Refining an antibody against an ABM domain-containing protein

Let us begin with a tryptophan. It sat in a helix of our target, an ABM domain-containing protein from the Terrabacteria group, with an arginine and an aspartate following it, and the starting antibody Fv laid its third heavy-chain loop against that large ring. All the structures and effects we will discuss came from computation, with nothing measured by experiment.

The target sequence: MSVVKINAIHVPEGKGPELEQASRPVPTRWTPGFEGFQLLRPVKGDDRYFVVTTWATEEDYRNWRDGKAGEHHGGDRRPVATGADLLEFETVEF

The starting design: VH: EVQLVESGGGLVQPGGSLRLSCVASGLTIGPYAMSWVRQAPGKGLEWVSAISGYEDYTYYSDSVKGRFTISRDSSMNTLYLQMDSLRVEDTAVYFCARNNAQGLFIFLLLEFGLAYWGQGTLVTVSS VL: QSVVTQPPSVSAAPGQKVTISCSGGSFNIGSFSVSWYQQLPGTAPKLLIYDNNIRRSGIPDRFSGSKSGTSATLDITGLQTGDEADYYCGTADIFEGRGVFGGGTKLTVL

Structure prediction before any mutation:
């Protein structure tokens, strides 16, 4: 049911610690529907960092992305095209 | 009505200082990244500095690092840029802008766009 | 010169289509999404497109954006004389110029 959004980021050799310092997501817990944040450091297989955000619904993500989190959602909503380079997942329930 | 209004620009000699202010009304700045963007006469846009939401982490372009200081007072809904050791190359219109999304990571600086802009304040650095 | 490049100018007649390119590298466009701004003479920039291809509310659908690899494009169809402006792409860069704009493209409608 949860929605997962992943940005894969190229980082120059030796600059990982600087990215990690700059990427602290404080305090996103006040954003409606936000469920979590992870920054994944590459170890093997891929050399990119992954910025992972988890949302209760697709709409919660879109409201945050569009600057509408916590705002009244008036009738000027247009269809949202899928993000071209964003990796998008749903969690599987067992 | 949403507004960002810059002030504090003017004429200053090289080596001088100025402090710019940007007052927000109709929107809150506390949870959002804020940026200063400048434009020299007849030139393109140049990002200058940003400050994160809530924790006030600061970021600077290499051209101003060590000379400029971004800050804000969320209780007054106001963003500042302290500009020291000014150079002729700093002559530009300075815009205040707010990011579209809440929270802050380096990757959100321009990624979701600068949705709100002031009209700018002119800084002229000349002998 | 910006690490993200745009053609300095483009032109076409009213009703025609133009494409404005934005070219970068792995540490900017290749990692981060692109936004597009319109700047009419003597005014502040106005956000048109963010997250590569999402039009801001109130922007006509004759403006569209896309991104592929380390390049992005803004397409404007049905050109009107009121579209004459400078157009900038913007993105993040991981370290150099943390926020970066392309050099800008002057659109002339003939």
């Amino acid at each position: 049911m949860s929605v997962v959004k992943i940005n894969a980021i190229h980082v120059p050799e030796g600059k990982g610690p600087e990215l990690e310092q700059a990427s602290r997501p404080v305090p996103t817990r006040w954003t409606p529907g936000f469920e979590g944040f992870q920054l994944l450091r590459p170890v093997k297989g891929d050399d990119r960092y992954f910025v992972v955000t988890t949302w209760a619904t697709e709409e919660d993500y879109r409201n945050w992305r569009d600057g509408k989190a916590g705002e009244h959602h008036g009738g000027d909503r247009r269809p949202v095209a899928t993000g071209a380079d964003l990796l998008e997942f749903e969690t599987v329930e067992f | 009505e949403v507004q960002l209004v810059e002030s504090g620009g003017g004429l200053v000699q090289p080596g001088g200082s100025l402090r710019l202010s940007c007052v927000a009304s109709g929107l809150t700045i506390g949870p959002y990244a804020m940026s200063w963007v400048r434009q020299a006469p007849g030139k393109g846009l140049e990002w200058v500095s940003a400050i994160s939401g809530y924790e006030d982490y600061t970021y600077y372009s290499d051209s101003v690092k060590g000379r400029f200081t971004i800050s804000r007072d969320s209780s007054m809904n106001t963003l500042y840029l302290q500009m020291d050791s000014l150079r002729v190359e700093d002559t530009a219109v300075y815009f205040c802008a707010r990011n579209n999304a809440q929270g802050l990571f380096i990757f959100l600086l321009l990624e979701f766009g600068l949705a709100y802009w002031g009209q700018g304040t002119l800084v002229t650095v000349s002998s | 010169q910006s690490v993200v490049t745009q053609p300095p100018s483009v032109s076409a007649a009213p009703g025609q289509k133009v494409t404005i390119s934005c070219s970068g590298g792995s540490f900017n466009i290749g990692s981060f999404s692109v936004s597009w701004y319109q700047q009419l003479p003597g005014t502040a920039p106005k956000l048109l497109i963010y997250d590569n291809n999402i039009r801001r509310s109130g922007i006509p659908d004759r403006f569209s954006g896309s991104k592929s690899g380390t390049s992005a494009t803004l397409d404007i169809t049905g050109l009107q004389t009121g579209d004459e402006a400078d157009y900038y792409c913007g993105t993040a860069d991981i370290f150099e110029g943390r926020g970066v704009f392309g050099g800008g493209t002057k659109l002339t409608v003939l």

Numbering ran sequentially along each chain rather than by an antibody scheme. Our tryptophan was target W64, and nearby the light-chain loops met a strand and loop running from target I9 to P12. Each step was compared with the best design up to that point, which we will call the reference.

Step 1. Relative to the reference, Y to M at heavy-chain position 59 made a roughly equivalent predicted binder. This CDR-H2 tyrosine had rested on target A22 and hydrogen-bonded to its backbone. Methionine lacked the hydroxyl and made no lasting contact, so that bond was probably dispensable. The starting design remained the reference.

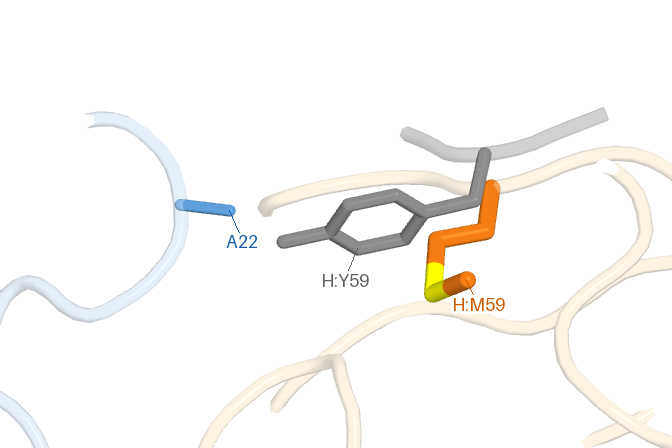
Y to M at heavy-chain position 59 beside target A22, with the old side chain gray, the new one orange and target residues blue, as in all the close-ups. Throughout, dashed lines are the polar contacts of just the one model drawn; some don't hold up in repeat predictions, and the text doesn't count them.

Step 2. For E to V at heavy-chain position 55 with Y to H at heavy-chain position 57, predicted binding was steady. In CDR-H2, valine kept the glutamate's contact with target V26 and added P27, while histidine gave up the tyrosine's contact with target R24 and only grazed V26. Gains and losses may have cancelled, and neither substitution was kept.

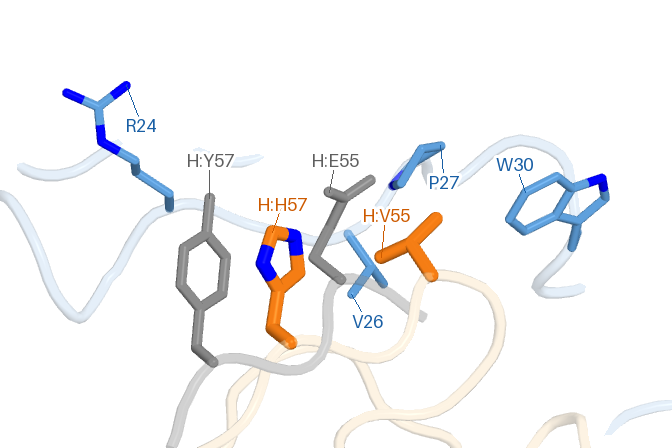
E to V at heavy-chain position 55 and Y to H at 57, with target R24, V26, P27 and W30.

Step 3. Had Y to R at light-chain position 50 been adopted, the target would have been held about equally tightly, by prediction. The framework tyrosine had hydrogen-bonded to target D66. Arginine formed a salt bridge there, but also brought its positive charge close to target R65, which may have offset the attraction. The pose shifted as well, and the tyrosine stayed.

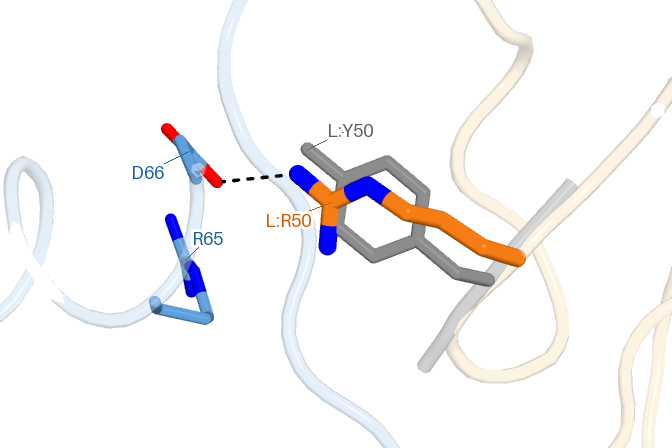
Y to R at light-chain position 50, with target R65 and D66.

Step 4. Computed for Y to N at heavy-chain position 54: essentially unaltered binding. The CDR-H2 tyrosine had leaned on target W30, whereas the smaller, polar asparagine hydrogen-bonded to the backbone of target P27. That looked like an even trade, and the reference stood.

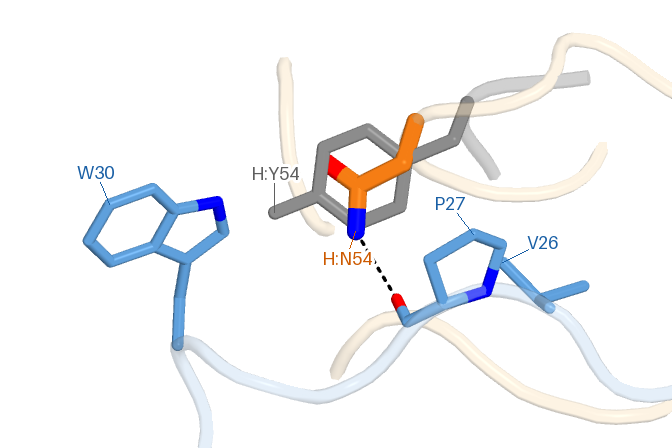
Y to N at heavy-chain position 54, with target V26, P27 and W30.

Step 5. Taken alone, the variant with F to V at light-chain position 27 was expected to bind about as tightly as the reference. The CDR-L1 phenylalanine had covered target H10, V11 and P12. Valine reached only P12, while light-chain I94 moved from P12 to V11, perhaps compensating. We retained phenylalanine.

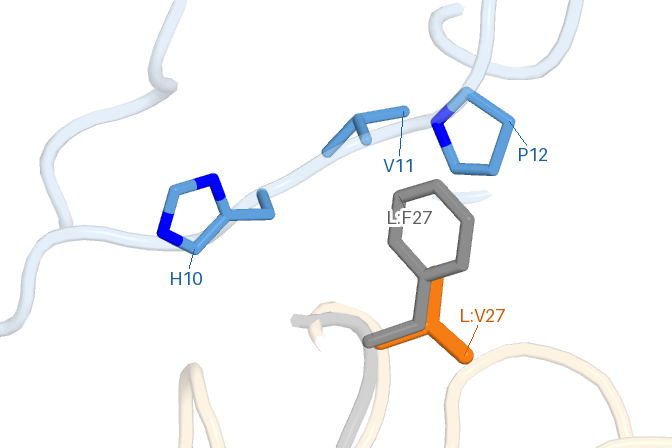
F to V at light-chain position 27, with target H10, V11 and P12.

Step 6. Relative to the reference, Y to K at light-chain position 50 with R to E at light-chain position 55 gave a comparable predicted binder. Lysine replaced the tyrosine's hydrogen bond with salt bridges to target D66 and D76. In CDR-L2, glutamate removed a like-charge approach to target R78 and paired with target R77. But the pose moved, and heavy-chain contacts with target W30, W64 and R65 were lost or rearranged. Better charge matching brought no net gain, and the pair was dropped.

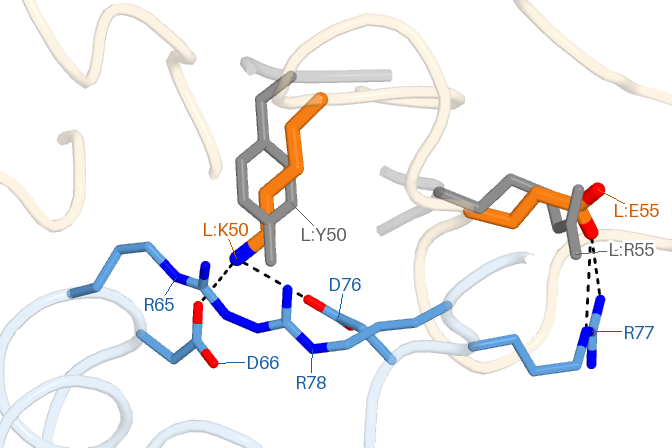
Y to K at light-chain position 50 and R to E at 55, with target R65, D66, D76, R77 and R78.

Step 7. For Y to L at heavy-chain position 54, computed binding held level. Leucine settled against target V26 instead of the tyrosine's partner, W30. Together with the asparagine result, this suggested a tolerant position with several ways to meet the target loop. The reference did not change.

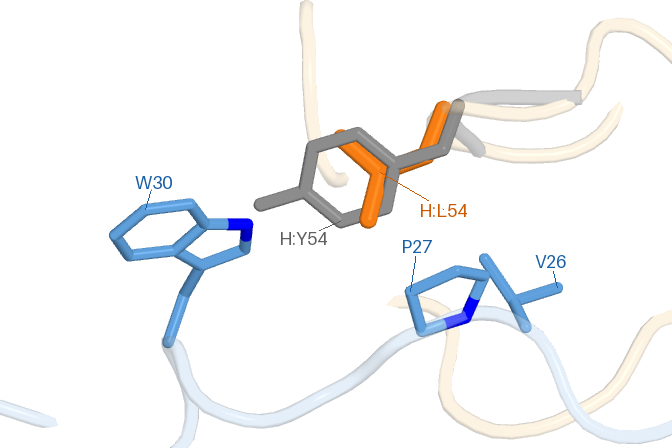
Y to L at heavy-chain position 54, with target V26, P27 and W30.

Step 8. With N to L at heavy-chain position 100 adopted, the target was predicted to be held more tightly. The CDR-H3 asparagine had touched target D66 and hydrogen-bonded to the backbone of R65. Leucine surrendered that bond but lay against both D66 and G67, and heavy-chain L104 gained contact with target T31. Glycine leaves the backbone exposed, and covering it with a nonpolar side chain may have been worth more than the bond. This became the reference.

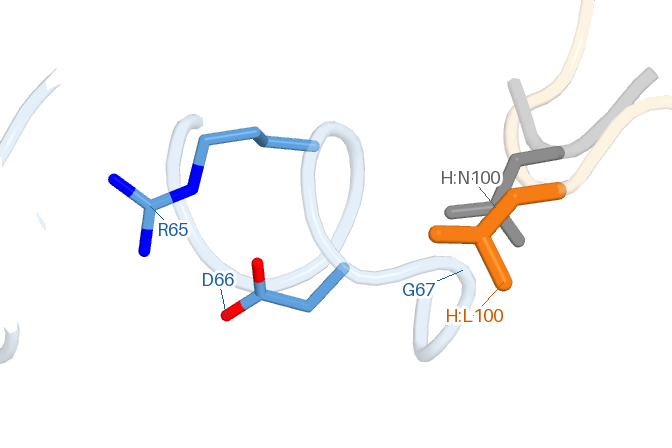
N to L at heavy-chain position 100, with target R65, D66 and G67.

Step 9. Computed for E to D at heavy-chain position 111: much the same binding. The CDR-H3 glutamate had lain against target W64, while aspartate, one carbon shorter but equally charged, found no regular partner. The glutamate's contact apparently offered little net benefit. Aspartate was not carried forward.

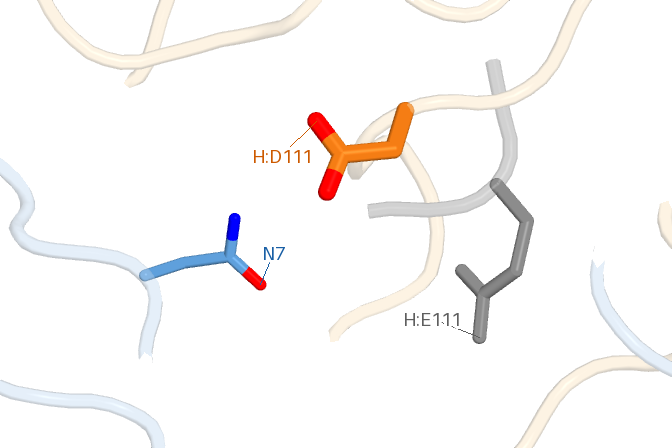
E to D at heavy-chain position 111 with target N7, the old binder laid onto the new pose.

Step 10. On its own, the variant with F to M at light-chain position 27 was expected to bind less tightly than the reference. Methionine kept target P12 but lost the ring's contacts with H10 and V11. Valine had lost those too, without penalty, so that loss was not a full explanation. This time light-chain I94 turned to target L19 rather than V11, which may have mattered, although the reference also differed. Phenylalanine stayed.

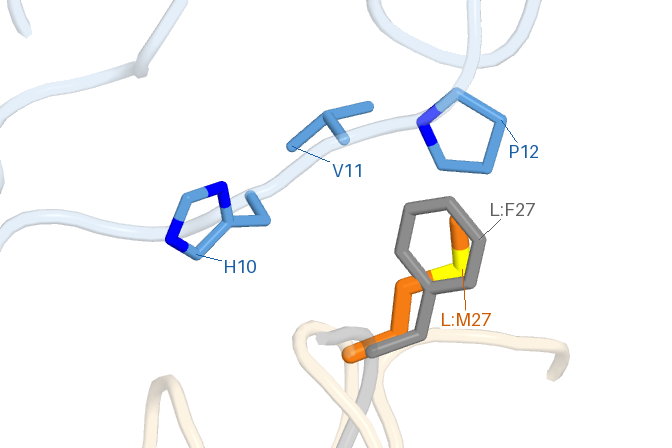
F to M at light-chain position 27, with target H10, V11 and P12.

Step 11. Relative to the reference, S to G at light-chain position 31 made a far poorer predicted binder. This CDR-L1 serine had fitted against target I9 and hydrogen-bonded to the backbone of H10. Glycine lost the bond and merely brushed target I9 and D85, while heavy-chain L104 came away from target T31 and F34. The serine probably helped to seat the whole antibody, and we kept it.

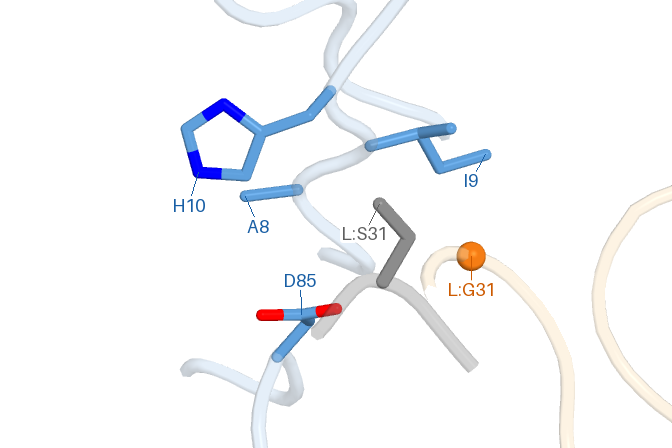
S to G at light-chain position 31, with target A8, I9, H10 and D85.

Step 12. For A to L at heavy-chain position 101 with L to V at heavy-chain position 104, predicted binding was much lower. Within CDR-H3, the new leucine extended the alanine's contact with target W64 to R65. The shorter valine, however, lost the old leucine's hold on target T31, F34, W55 and W64, and the pose shifted. Either added bulk at 101 or lost reach at 104 could have been responsible. Both were discarded.

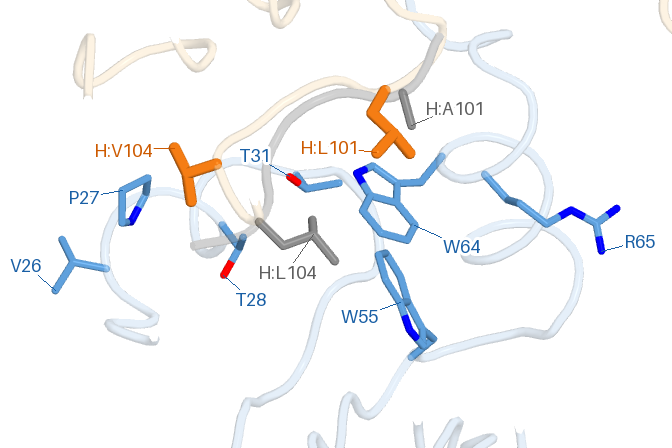
A to L at heavy-chain position 101 and L to V at 104, with target residues including T31, W55, W64 and R65.

Step 13. Had S to F at light-chain position 31 been adopted, the modelled hold on the target would have been far weaker. No reliable pose emerged, so we could not read new contacts. Phenylalanine lacked the hydroxyl for bonding to the backbone of target H10 and was probably too bulky beside I9. With the glycine result, this pointed to a need for a small polar side chain, and serine remained.

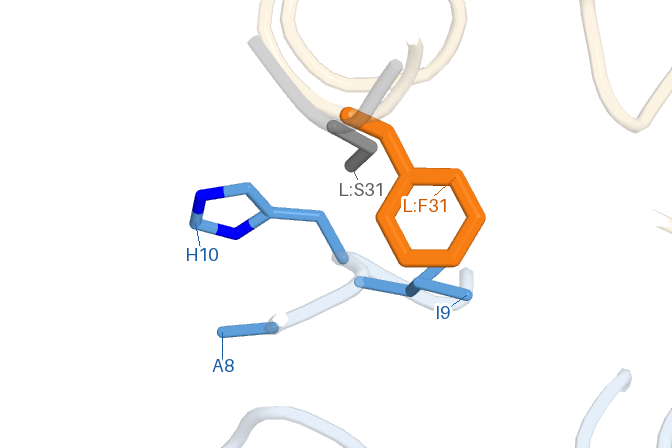
S to F at light-chain position 31 with target A8, I9 and H10, the variant laid onto the earlier design's pose.

Step 14. Computed for A to E at heavy-chain position 101: much weaker binding. Alanine had tucked its methyl group against target W64, and with glutamate the complex could not be placed with confidence. A larger, charged group may not have fitted against the ring, a reading compatible with the earlier leucine variant. Alanine stayed.

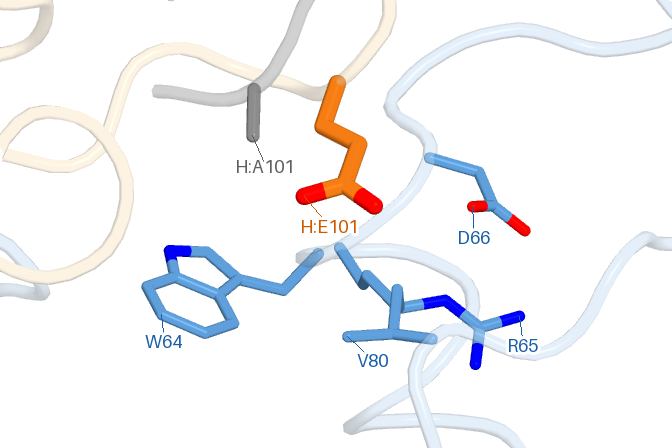
A to E at heavy-chain position 101, with target W64, R65, D66 and V80.

Step 15. Taken as a whole, the variant with A to G at heavy-chain position 33 and F to L at heavy-chain position 107 was expected to bind more tightly than the reference. Position 33, in CDR-H1, made no sustained target contact before or after. In CDR-H3, the phenylalanine had by now been resting on target L19, while leucine had no consistent partner, and heavy-chain Q102 lost its hydrogen bond to target T31. These contacts did not explain the gain, nor could we credit either substitution alone. Both entered the reference.

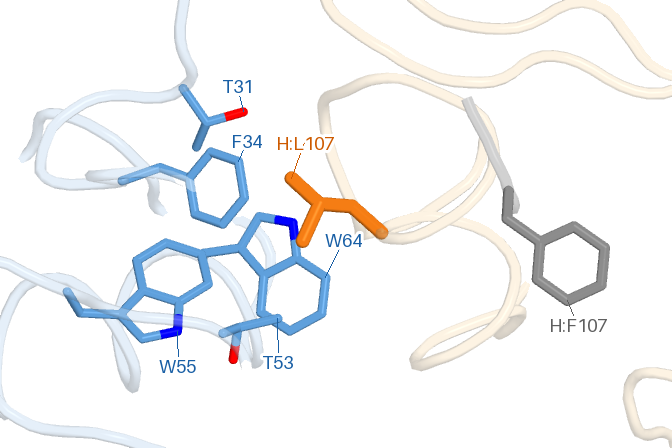
F to L at heavy-chain position 107 with target T31, F34, T53, W55 and W64, the old binder laid onto the new pose.

Step 16. Relative to the reference, L to E at heavy-chain position 104 with S to T at light-chain position 26 made a much poorer predicted binder. The leucine had only skimmed target P25 in this reference, and glutamate lay against V26. In CDR-L1, threonine preserved the serine's contact with target H10. Heavy-chain L110 also left target N7. Placing charge against a nonpolar patch was a plausible cost, but the pairing left that unproven. Neither was retained.

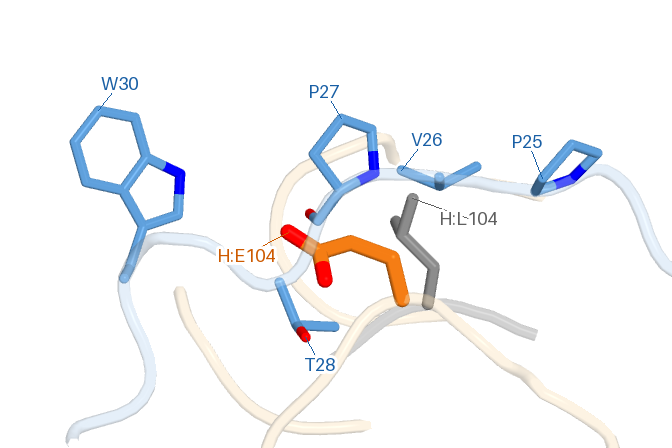
L to E at heavy-chain position 104, with target P25, V26, P27, T28 and W30.

Step 17. For E to Q at heavy-chain position 111, predicted binding was higher. Glutamate had been making only marginal contact with target W64, and glutamine sat properly against it. Since aspartate had kept the charge and changed little, the likely advantage was a neutral side chain of the same length, less costly to take out of water beside the ring. This became the reference.

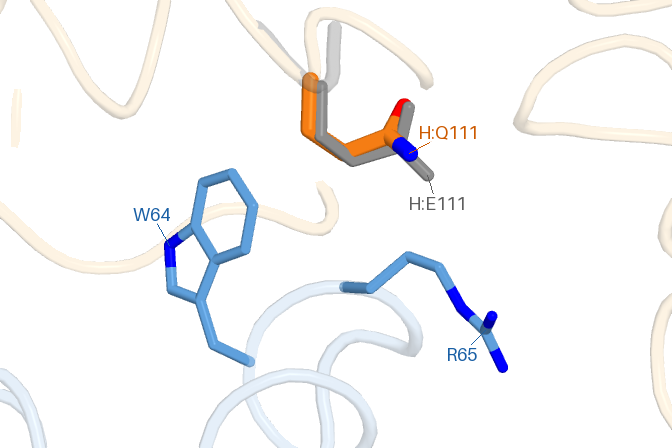
E to Q at heavy-chain position 111, with target W64 and R65.

Step 18. Had F to S at heavy-chain position 105 been adopted, the target would have been held more weakly, by prediction. The CDR-H3 phenylalanine had covered target L19 and A22 on a helix, whereas serine scarcely reached A22 and S23. Heavy-chain L107 also lost its contacts with target F34 and W55, which it made in this reference. The ring probably both buried nonpolar surface and supported its loop, and it was kept.

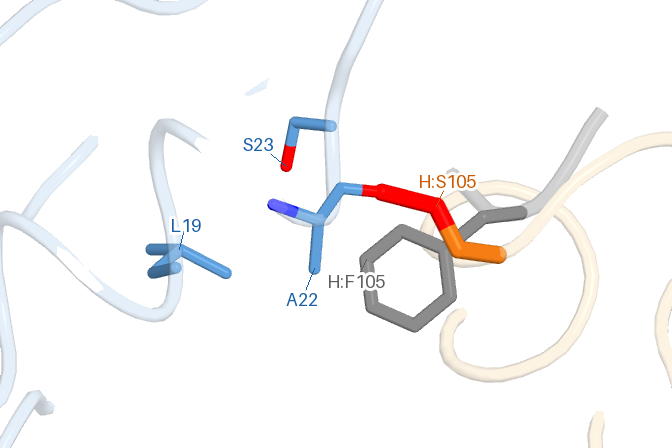
F to S at heavy-chain position 105, with target L19, A22 and S23.

The best design overall was therefore the one from step 17, with a confidently modelled interface and far better predicted binding than the start. It carried A to G at position 33, N to L at 100, F to L at 107 and E to Q at 111, all in the heavy chain.

The final design: VH: EVQLVESGGGLVQPGGSLRLSCVASGLTIGPYGMSWVRQAPGKGLEWVSAISGYEDYTYYSDSVKGRFTISRDSSMNTLYLQMDSLRVEDTAVYFCARNLAQGLFILLLLQFGLAYWGQGTLVTVSS VL: QSVVTQPPSVSAAPGQKVTISCSGGSFNIGSFSVSWYQQLPGTAPKLLIYDNNIRRSGIPDRFSGSKSGTSATLDITGLQTGDEADYYCGTADIFEGRGVFGGGTKLTVL

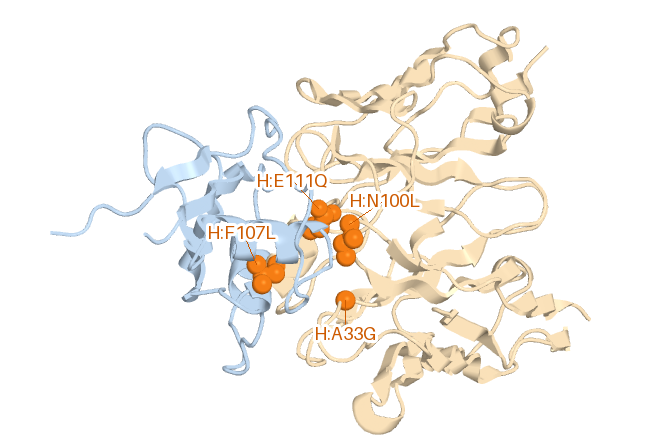
The whole final complex, with the target pale blue, the binder pale orange and the side chains that differ from the start as orange spheres.

So what did this target want? The predictions favored a largely nonpolar CDR-H3 gathered around target W64. That meant a small alanine at heavy-chain 101 and a neutral glutamine at 111 against the ring, leucine at 100 over target G67, and a large hydrophobic side chain at 105 over target L19 and A22. Heavy-chain L107, which arrived together with G33, finally lay against target F34, W55 and W64. Leucine at heavy-chain 104 seemed worth preserving, though it was only ever changed in pairs.

On the light chain, the predictions favored serine at 31, small and able to bond to the backbone of target H10, with phenylalanine at 27 over target H10 to P12, where valine was tolerated and methionine was not. The substitutions tried in CDR-H2 and the new salt bridges around target D66 offered no computed gain. Above all, the models argued against glycine or bulk at light-chain 31, a large charged side chain at heavy-chain 101, and a small polar one at heavy-chain 105.